Substitutions in a Minibinder Against an OmpA-like Domain

The target is an OmpA-like domain-containing protein from Bacteroidales.

Target sequence: MLPAIYFAFDSDVVDTQKYATELNTIVSALKEFGDTDVTITGYTDHKGSNAYNDKLSVRRAEAVKNYLIGEGISASRLSVLGAGEDPKTEGEEALTIKARRVEVAK

Starting binder sequence: MTYEEALDEAAEILRESEDKEEAKKELLEKYEDFLKEIFKKEKKRFVKNHGQEMDEEDEDKYWRSVKLDFITQGLDKAQ

Co-folded model of the target and the binder:
């Protein structure tokens, strides 16, 4: 499983210093399996409106997609999905950085 | 003090603690002013991105979120 990339509150900025290792792992895996298409799915924590979070989740996924393109991954392999509020986190965890993430998966 | 420096300190306290729940309470008290400065920056970003101030309910929820983020990342770093 590829590592997730996490985001600060209300941000769509990929922190390439903090997540350098995770980003390198994703890039290396995609280059090693060069004919595999992937979906980049963005999520938000459970604060704010659904409409705002739907858009923010897309922007987060797009930011990661743009990073991967800059690292040489073909855009045609990369699909973006904004999932809005993260359905996998509940309770207090849904208010934390664990919900503010992007996942890259087949 | 940077956020990462605060997390390093928090992680060490959590690693050495015999009672993790008590350590979390002590950390939130110790770093309250630091976390309030973080929250102040987040409120400014909220206004920039949403065009309006947080209401009282949002302020309470977002402040709780700042505290939970600090503890969550401290625990992750302590492992």
């Amino acid at each position: 499983m590829l590592p997730a990339i996490y985001f600060a509150f209300d941000s769509d900025v990929v922190d390439t210093q903090k997540y350098a290792t995770e980003l390198n792992t994703i890039v290396s895996a995609l280059k090693e399996f060069g004919d595999t298409d992937v979906t980049i799915t963005g999520y938000t924590d459970h604060k704010g409106s659904n409409a705002y979070n739907d858009k923010l989740s897309v922007r987060r996924a797009e930011a990661v997609k743009n990073y991967l393109i800059g690292e040489g991954i073909s855009a045609s392999r990369l699909s973006v999905l904004g999932a809005g509020e993260d359905p996998k986190t509940e309770g207090e965890e849904a208010l934390t950085i664990k919900a503010r993430r992007v996942e890259v998966a087949k | 003090m940077t956020y990462e420096e605060a997390l390093d300190e928090a992680a060490e306290i959590l690693r050495e603690s015999e009672d993790k729940e008590e350590a979390k309470k002590e950390l939130l008290e110790k770093y309250e002013d630091f976390l309030k400065e973080i929250f102040k920056k987040e409120k400014k970003r909220f206004v920039k991105n949403h065009g309006q101030e947080m209401d009282e309910e949002d302020e309470d929820k977002y402040w709780r979120s700042v505290k939970l983020d600090f503890i969550t990342q401290g625990l992750d770093k302590a492992q």

Every structure and outcome here is a model's prediction rather than a laboratory measurement.

Q: The binder's Arg45 and Asn49 hydrogen-bond to the target's Phe9 and Asp10, respectively. Its Tyr62 lies against the target's Phe9 and Lys47, and its Leu68 against Glu92 and Leu95. What happens with glycine in place of both Arg45 and Asn49, valine in place of Tyr62 and isoleucine in place of Leu68?

A: The calculation heavily disfavors this mutant and cannot place it reliably. Glycine has no side chain for bonding and tends to loosen helices, which may explain the loss.

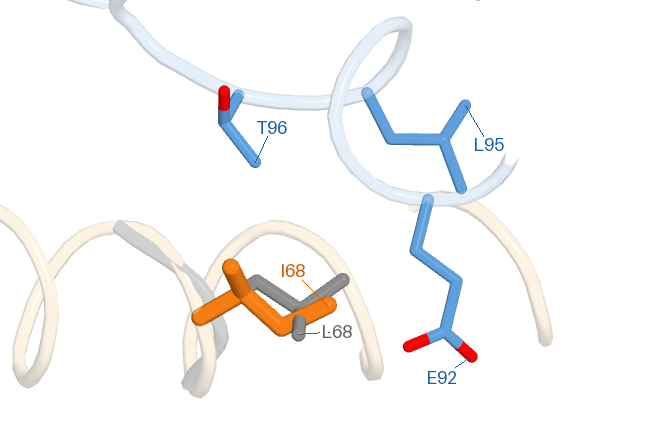
Isoleucine in place of Leu68 near the target's Glu92, Leu95 and Thr96, with the old side chain gray, the new one orange and the target's residues blue. Here and below, any dashes link polar atoms that lie close in one sampled model; the description keeps to bonds found in a majority of the models.

Q: The binder's Glu4 forms a salt bridge with the target's Lys18. What about aspartate in place of Glu4, with methionine in place of Arg45 and asparagine in place of Leu68?

A: It underperforms badly in silico, with no dependable pose. Methionine cannot offer arginine's hydrogen bond, aspartate shortens the reach and asparagine gives up nonpolar surface; any could matter.

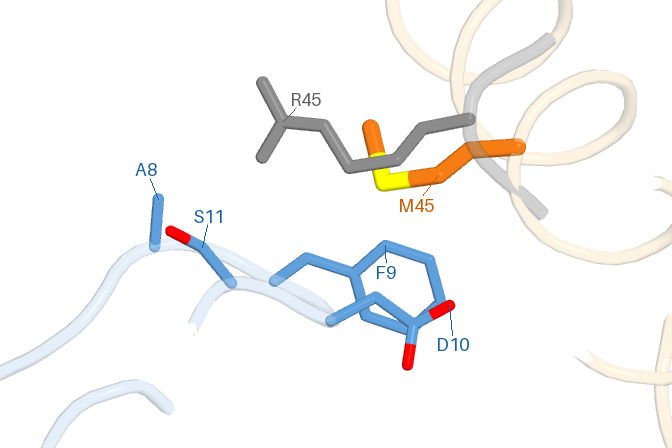
Methionine in place of Arg45, beside the target's Phe9, Asp10 and Ser11.

Q: The binder's Ser65 hydrogen-bonds to the target's Lys47 and Leu95 backbone. Suppose we put tyrosine in place of Ser65 and glutamate in place of Tyr62?

A: The modelled interaction gets much weaker, and the pose is uncertain. A ring may not fit serine's space, and glutamate seems a poor partner for the target's Phe9.

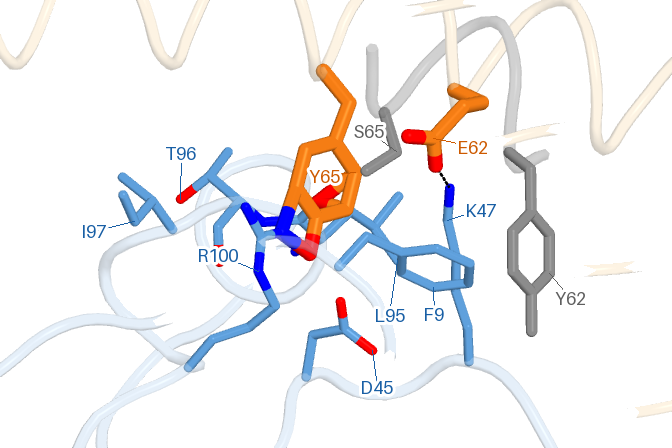
Tyrosine in place of Ser65 and glutamate in place of Tyr62, near the target's Phe9, Lys47 and Leu95.

Q: The binder's Thr72 rests on the target's Lys98. How does valine in place of Thr72 fare, with leucine in place of Tyr62, the neighbor of the target's Phe9 and Lys47?

A: This mutant is favored by the calculation and becomes the running best. Both residues keep their partners, and the binder's Ser65 and Leu68 gain packing against the target's Leu95 and Thr96, although its Lys61 loses a backbone hydrogen bond. Nonpolar side chains plausibly suit the phenylalanine ring and the lysines' hydrocarbon stems.

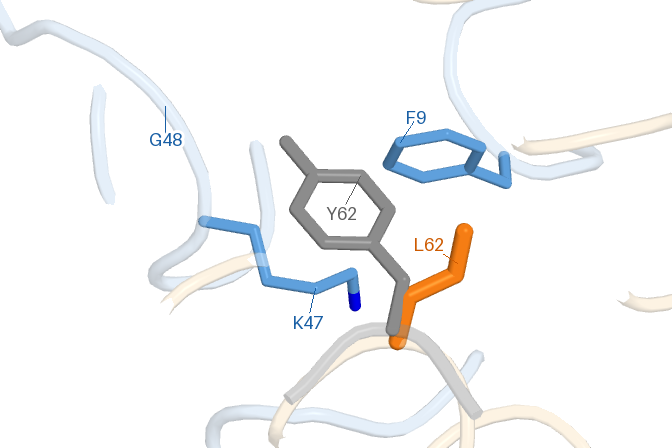
Leucine in place of Tyr62, beside the target's Phe9, Lys47 and Gly48.

Q: Neither Glu32 nor Asp60 of the binder steadily touches the target. What follows from lysine in place of Glu32 and glutamate in place of Asp60?

A: The prediction is essentially unchanged, so the running best stays. Neither new side chain engages the target.

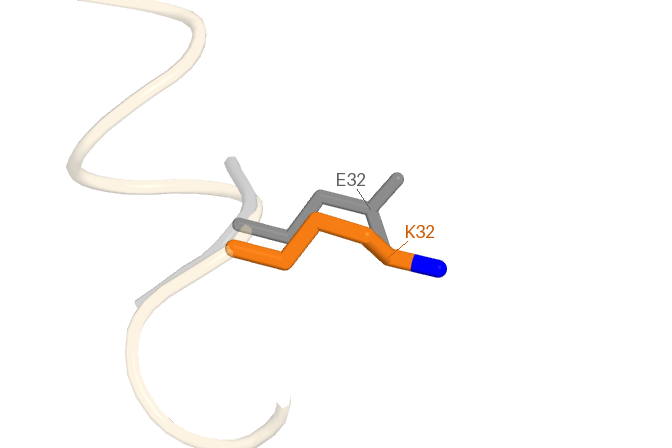
Lysine in place of Glu32, with no target residue close enough to draw.

Q: The binder's Glu42 touches the target's Phe9, and its Lys61 lies along Lys47 and Leu95. What about aspartate in place of Glu42 and asparagine in place of Lys61?

A: It performs about level with the running best in silico and is not kept. Asp42 still meets the target's Phe9, while Asn61 only grazes Lys47, suggesting that lysine's packing here is dispensable.

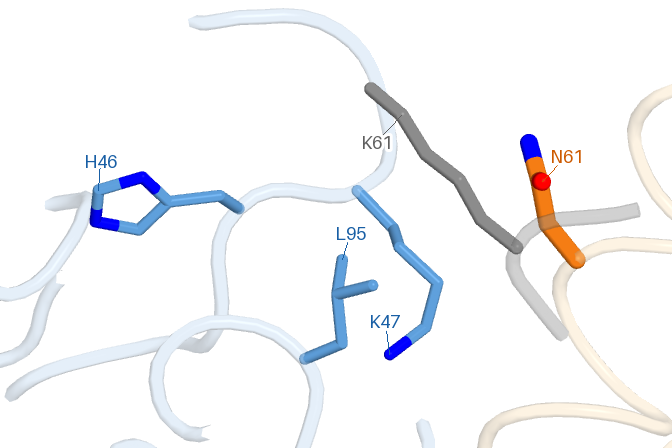
Asparagine in place of Lys61, near the target's His46, Lys47 and Leu95.

Q: The binder's His50 touches the target's Tyr52. Its Asp69 packs against the target's Thr96 and Ile97, hydrogen-bonds to the Ile97 backbone and pairs with Arg100. What comes of methionine in place of His50, arginine in place of Lys61 and glutamate in place of Asp69?

A: The mutant is strongly disfavored by the calculation, which finds no trustworthy pose. Glutamate keeps the charge, but its extra length may spoil a closely fitted network; the other substitutions could also contribute.

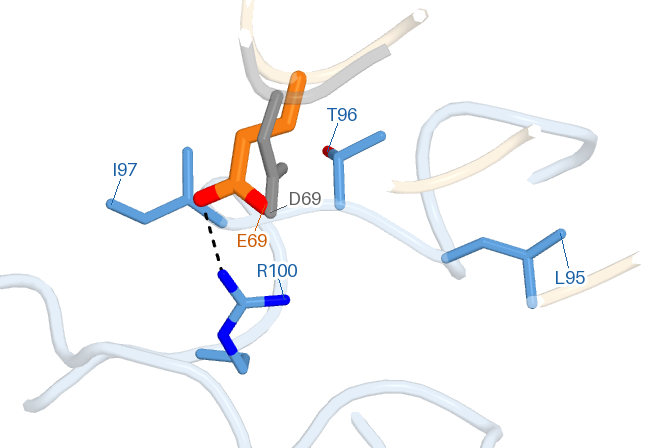
Glutamate in place of Asp69, near the target's Thr96, Ile97 and Arg100.

Q: The binder's Lys41, like Glu32, has no steady target partner. What if we combine lysine in place of Glu32 with glutamate in place of Lys41?

A: The modelled interaction gets stronger, and both substitutions join the running best. Neither engages the target, so contacts do not explain the gain. Lys32 brought no improvement in its earlier pairing, which points tentatively to Glu41 or the combination.

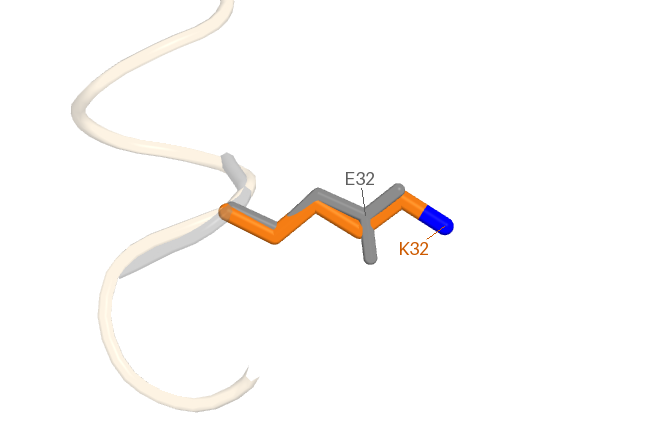
Lysine in place of Glu32, too far from the target for any of its residues to appear.

Q: The binder's Asn49 bonds to the target's Asp10, and its Asp69 to Ile97 and Arg100. How about leucine in place of each, with methionine in place of His50 and arginine in place of Lys61?

A: This underperforms severely in silico and yields no reliable placement. Leucine's side chain cannot hydrogen-bond, so two polar anchors probably disappear together.

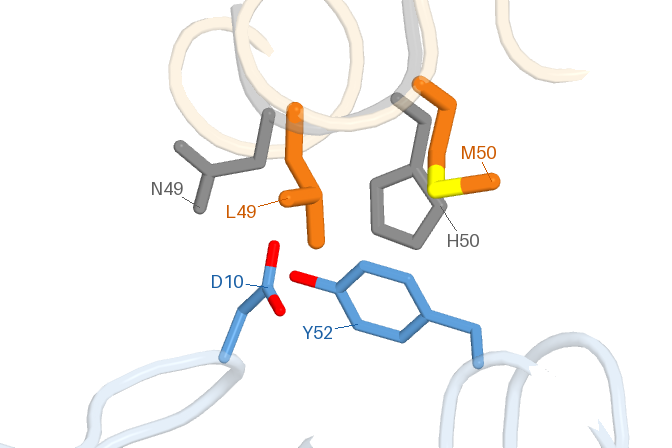
Leucine in place of Asn49 and methionine in place of His50, laid onto the earlier design's pose near the target's Asp10 and Tyr52.

Q: The binder's Phe46 touches the target's Phe9, and its Gln73 bonds to Lys18 and touches Ile97. What happens with leucine in place of Phe46, asparagine in place of His50, tyrosine in place of Leu68 and glutamate in place of Gln73?

A: The calculation disfavors it by a wide margin. Tyr68 bonds to the target's Glu92, Glu73 pairs with Lys18, Leu46 adds Lys47, and Asn50 shifts to Gly48 and Ser49. However, the binder's Glu4 loses its salt bridge, and its Arg45 and Asn49 lose their bonds to the target's backbone. The new contacts apparently cannot compensate.

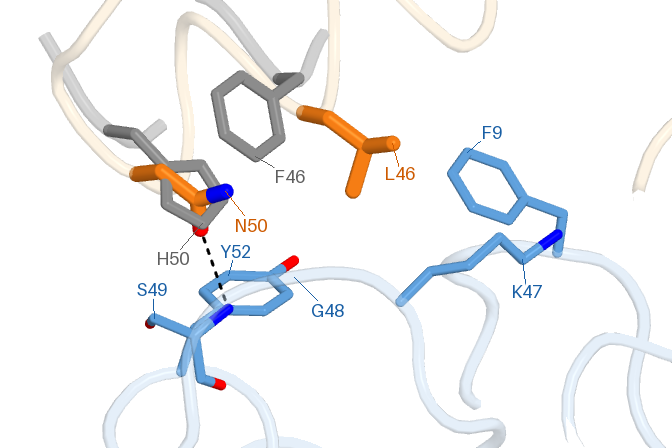
Asparagine in place of His50 and leucine in place of Phe46, with the old binder laid onto the new pose near the target's Phe9, Lys47 and Ser49.

Q: The binder's Glu42, Phe46 and Leu62 all meet the target's Phe9, while its Leu68 meets Glu92 and Thr96. What about arginine in place of both Glu42 and Leu68, leucine in place of Phe46 and methionine in place of Leu62?

A: The modelled interaction becomes far weaker, with no settled pose. Reshaping so much of the surface around the target's Phe9 may be too disruptive.

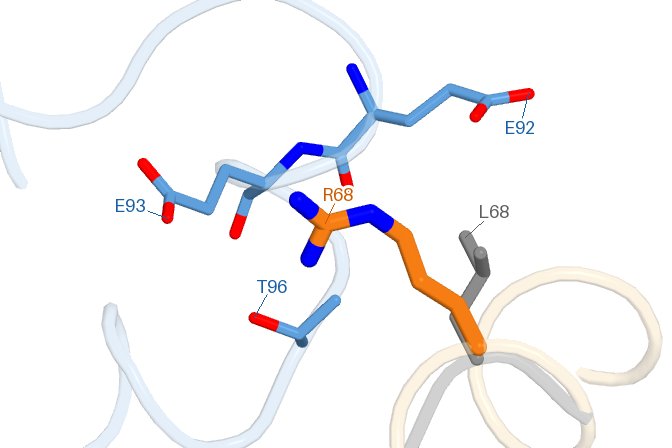
Arginine in place of Leu68, laid onto the earlier design's pose near the target's Glu92, Glu93 and Thr96.

Q: The binder's Asp58 just brushes the target's Lys47 and Gly48, and its Gln73 bonds to Lys18. Suppose we use lysine in place of Asp58 and arginine in place of Gln73?

A: The mutant is sharply disfavored, and the calculation cannot position it with confidence. Both substitutions put positive charge near target lysines, so repulsion is a reasonable suspect.

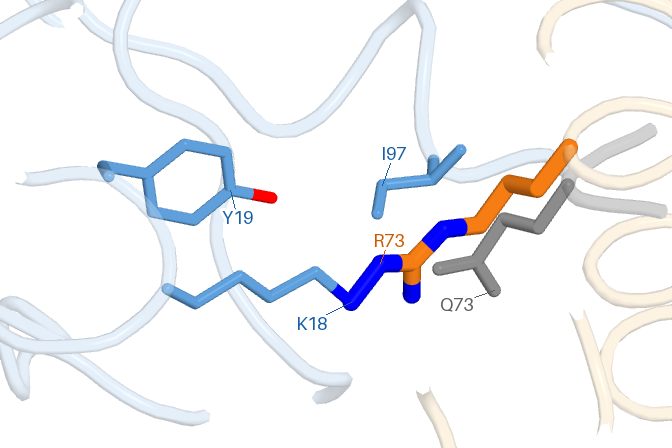
Arginine in place of Gln73, near the target's Lys18, Tyr19 and Ile97.

Q: The binder's Arg45 and Phe46 contact the target's Phe9, its Lys61 touches Lys47 and Leu95, and its Arg64 skims Leu95. What follows from phenylalanine in place of Arg45, tryptophan in place of Phe46, tyrosine in place of Lys61 and leucine in place of Arg64?

A: It greatly underperforms in silico. Trp46 and Tyr61 both meet the target's Phe9, and Leu64 still skims Leu95. But Phe45 moves to the target's Ser11 and Val13, without arginine's backbone bond, and the salt bridge to Lys18 goes. Added bulk seems no substitute for those polar links.

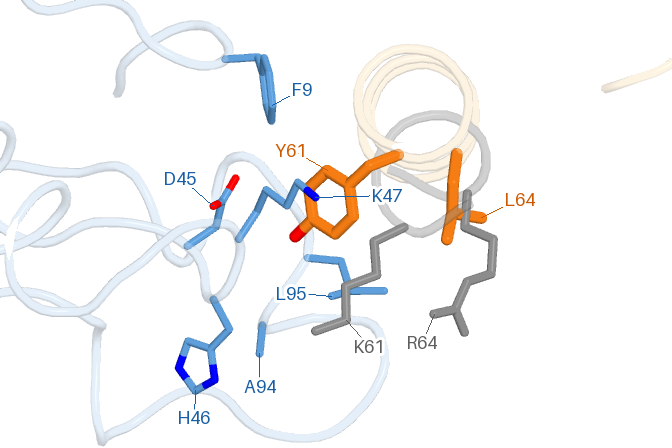
Tyrosine in place of Lys61 and leucine in place of Arg64, near the target's Phe9, Lys47 and Leu95.

Q: The binder's Ile38 and Glu59 lack steady target contacts, and its Asp58 lies at the edge of the target's Lys47 and Gly48. How do valine in place of Ile38, glutamate in place of Asp58 and lysine in place of Glu59 fare?

A: The modelled interaction gets much stronger, making this the running best. None steadily touches the target, yet the binder's Met54 gains packing against the target's Phe9, Arg45 against Ser11, and Glu4 against Lys18. The effect is presumably indirect, perhaps through how the helices settle.

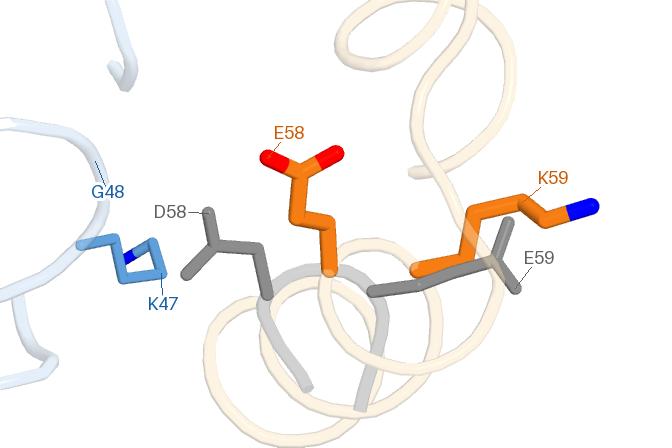
Glutamate in place of Asp58 and lysine in place of Glu59, near the target's Lys47 and Gly48.

Q: The binder's Arg45 now touches the target's Asp10 and Ser11 while bonding to the backbone of Phe9, which its Glu42 also touches. What about glutamine in place of Glu42 and tyrosine in place of Arg45?

A: The calculation strongly disfavors the pair. Gln42 keeps its contact, but Tyr45 hardly reaches the target's Asp10, and the binder's Asn49 and His50 each lose a hydrogen bond to that aspartate. Arginine probably helps organize this whole patch.

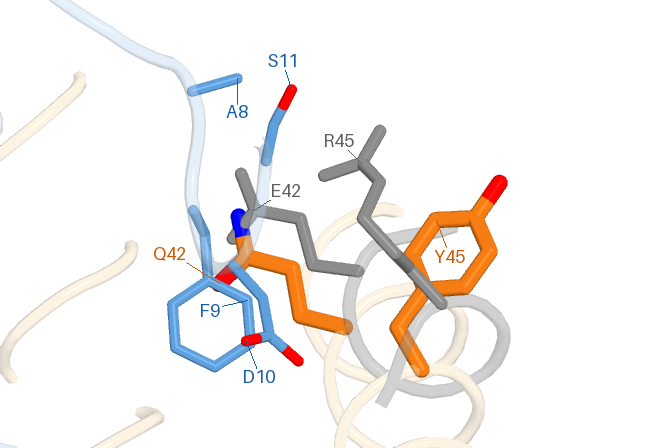
Tyrosine in place of Arg45 and glutamine in place of Glu42, near the target's Phe9, Asp10 and Ser11.

Q: Consider histidine in place of Gln52, glutamate in place of Asp60, serine in place of Val66 and alanine in place of Gly74. With none of these binder positions steadily touching the target, what happens?

A: The mutant outperforms the running best in silico and replaces it. The new residues make no lasting target contacts either, while the binder's Ser65 regains packing against the target's Leu95 but loses its backbone bond there and its packing against Lys47. Alanine may steady the helix better than glycine, but the contacts offer no clear explanation.

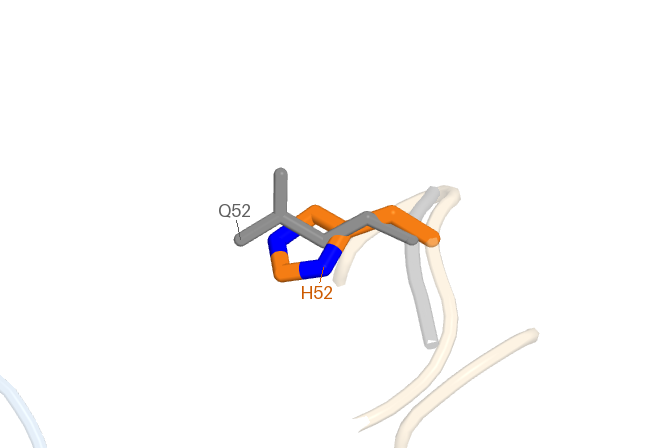
Histidine in place of Gln52, with no target residue near enough to show.

Q: The binder's Leu62 touches the target's Phe9, while its Glu41, Lys59 and Glu60 have no steady target partners. What if we restore lysine in place of Glu41, glutamate in place of Lys59, aspartate in place of Glu60 and tyrosine in place of Leu62?

A: The modelled interaction gets weaker, and the running best stands. Tyr62 touches the target's Phe9 and Lys47, but the binder's Asp69 loses packing against Ile97. The result fits the earlier gains without showing which reversal matters.

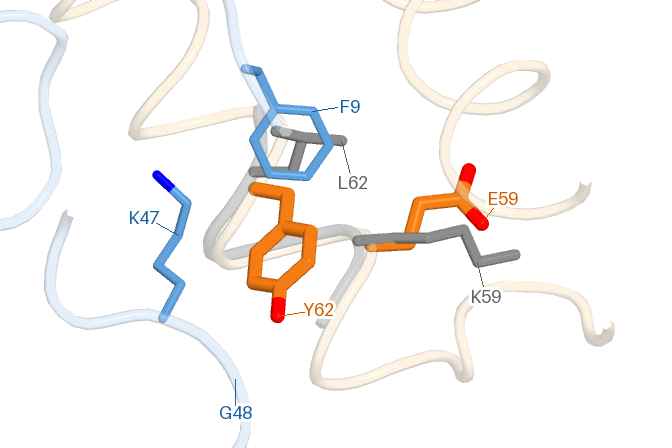
Tyrosine in place of Leu62 and glutamate in place of Lys59, near the target's Phe9, Lys47 and Gly48.

Q: The binder's Met54 rests on the target's Phe9, Val72 on Lys98, and Gln73 on Ile97 while bonding to Lys18. How about serine in place of Met54, aspartate in place of Val72 and glutamate in place of Gln73?

A: It underperforms by a long way in silico, with no credible pose. Although the acids could complement the target's lysines, losing two nonpolar contacts may cost more.

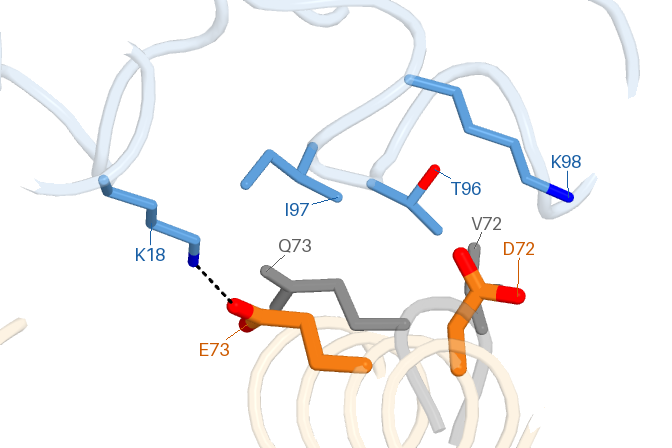
Glutamate in place of Gln73 and aspartate in place of Val72, near the target's Lys18, Ile97 and Lys98.

The best design overall is the mutant that introduced His52, Glu60, Ser66 and Ala74, and it also carries Lys32, Val38, Glu41, Glu58, Lys59, Leu62 and Val72. It far outperforms the starting design in silico, with a confidently predicted interface.

Final binder sequence: MTYEEALDEAAEILRESEDKEEAKKELLEKYKDFLKEVFKEEKKRFVKNHGHEMDEEEKEKLWRSSKLDFIVQALDKAQ

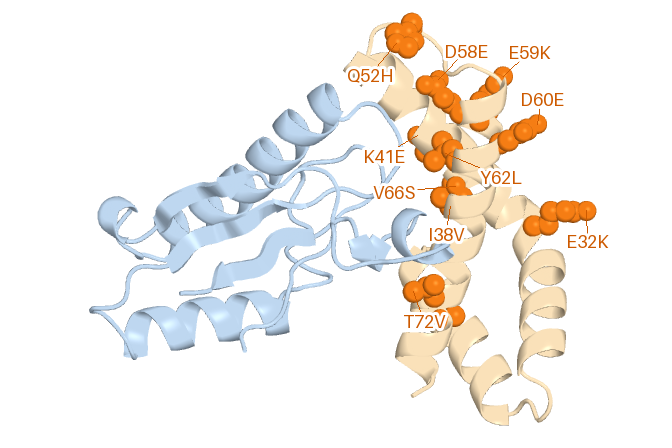
The final complex, with the target pale blue, the binder pale orange and side chains that differ from the start as orange spheres.

What, then, does this target want? Because substitutions came in groups, the lessons for individual positions are inferences. The predictions favor nonpolar cover for the target's Phe9 from the binder's Phe46, Met54 and Leu62, beside hydrogen bonds from Arg45, Asn49 and His50 to the loop carrying the target's Phe9 and Asp10.

Along the binder's third helix, they favor a small polar Ser65 by the target's Lys47, Leu68 against Glu92 and Thr96, a short acidic Asp69 for the Ile97 backbone and Arg100, and a compact nonpolar Val72 against Lys98. The binder's Glu4 and Gln73 hold the target's Lys18, while its Arg64 and Asp76 pair with the target's Glu92 and Lys98. Binder positions 42 and 61 tolerate shorter polar residues.

The predictions argue against replacing the polar anchors with nonpolar or aromatic side chains, crowding position 65, or putting positive charge at positions 58 and 73 near the target's lysines. They favor preserving that core and adjusting the binder around it, where most of the retained substitutions lie.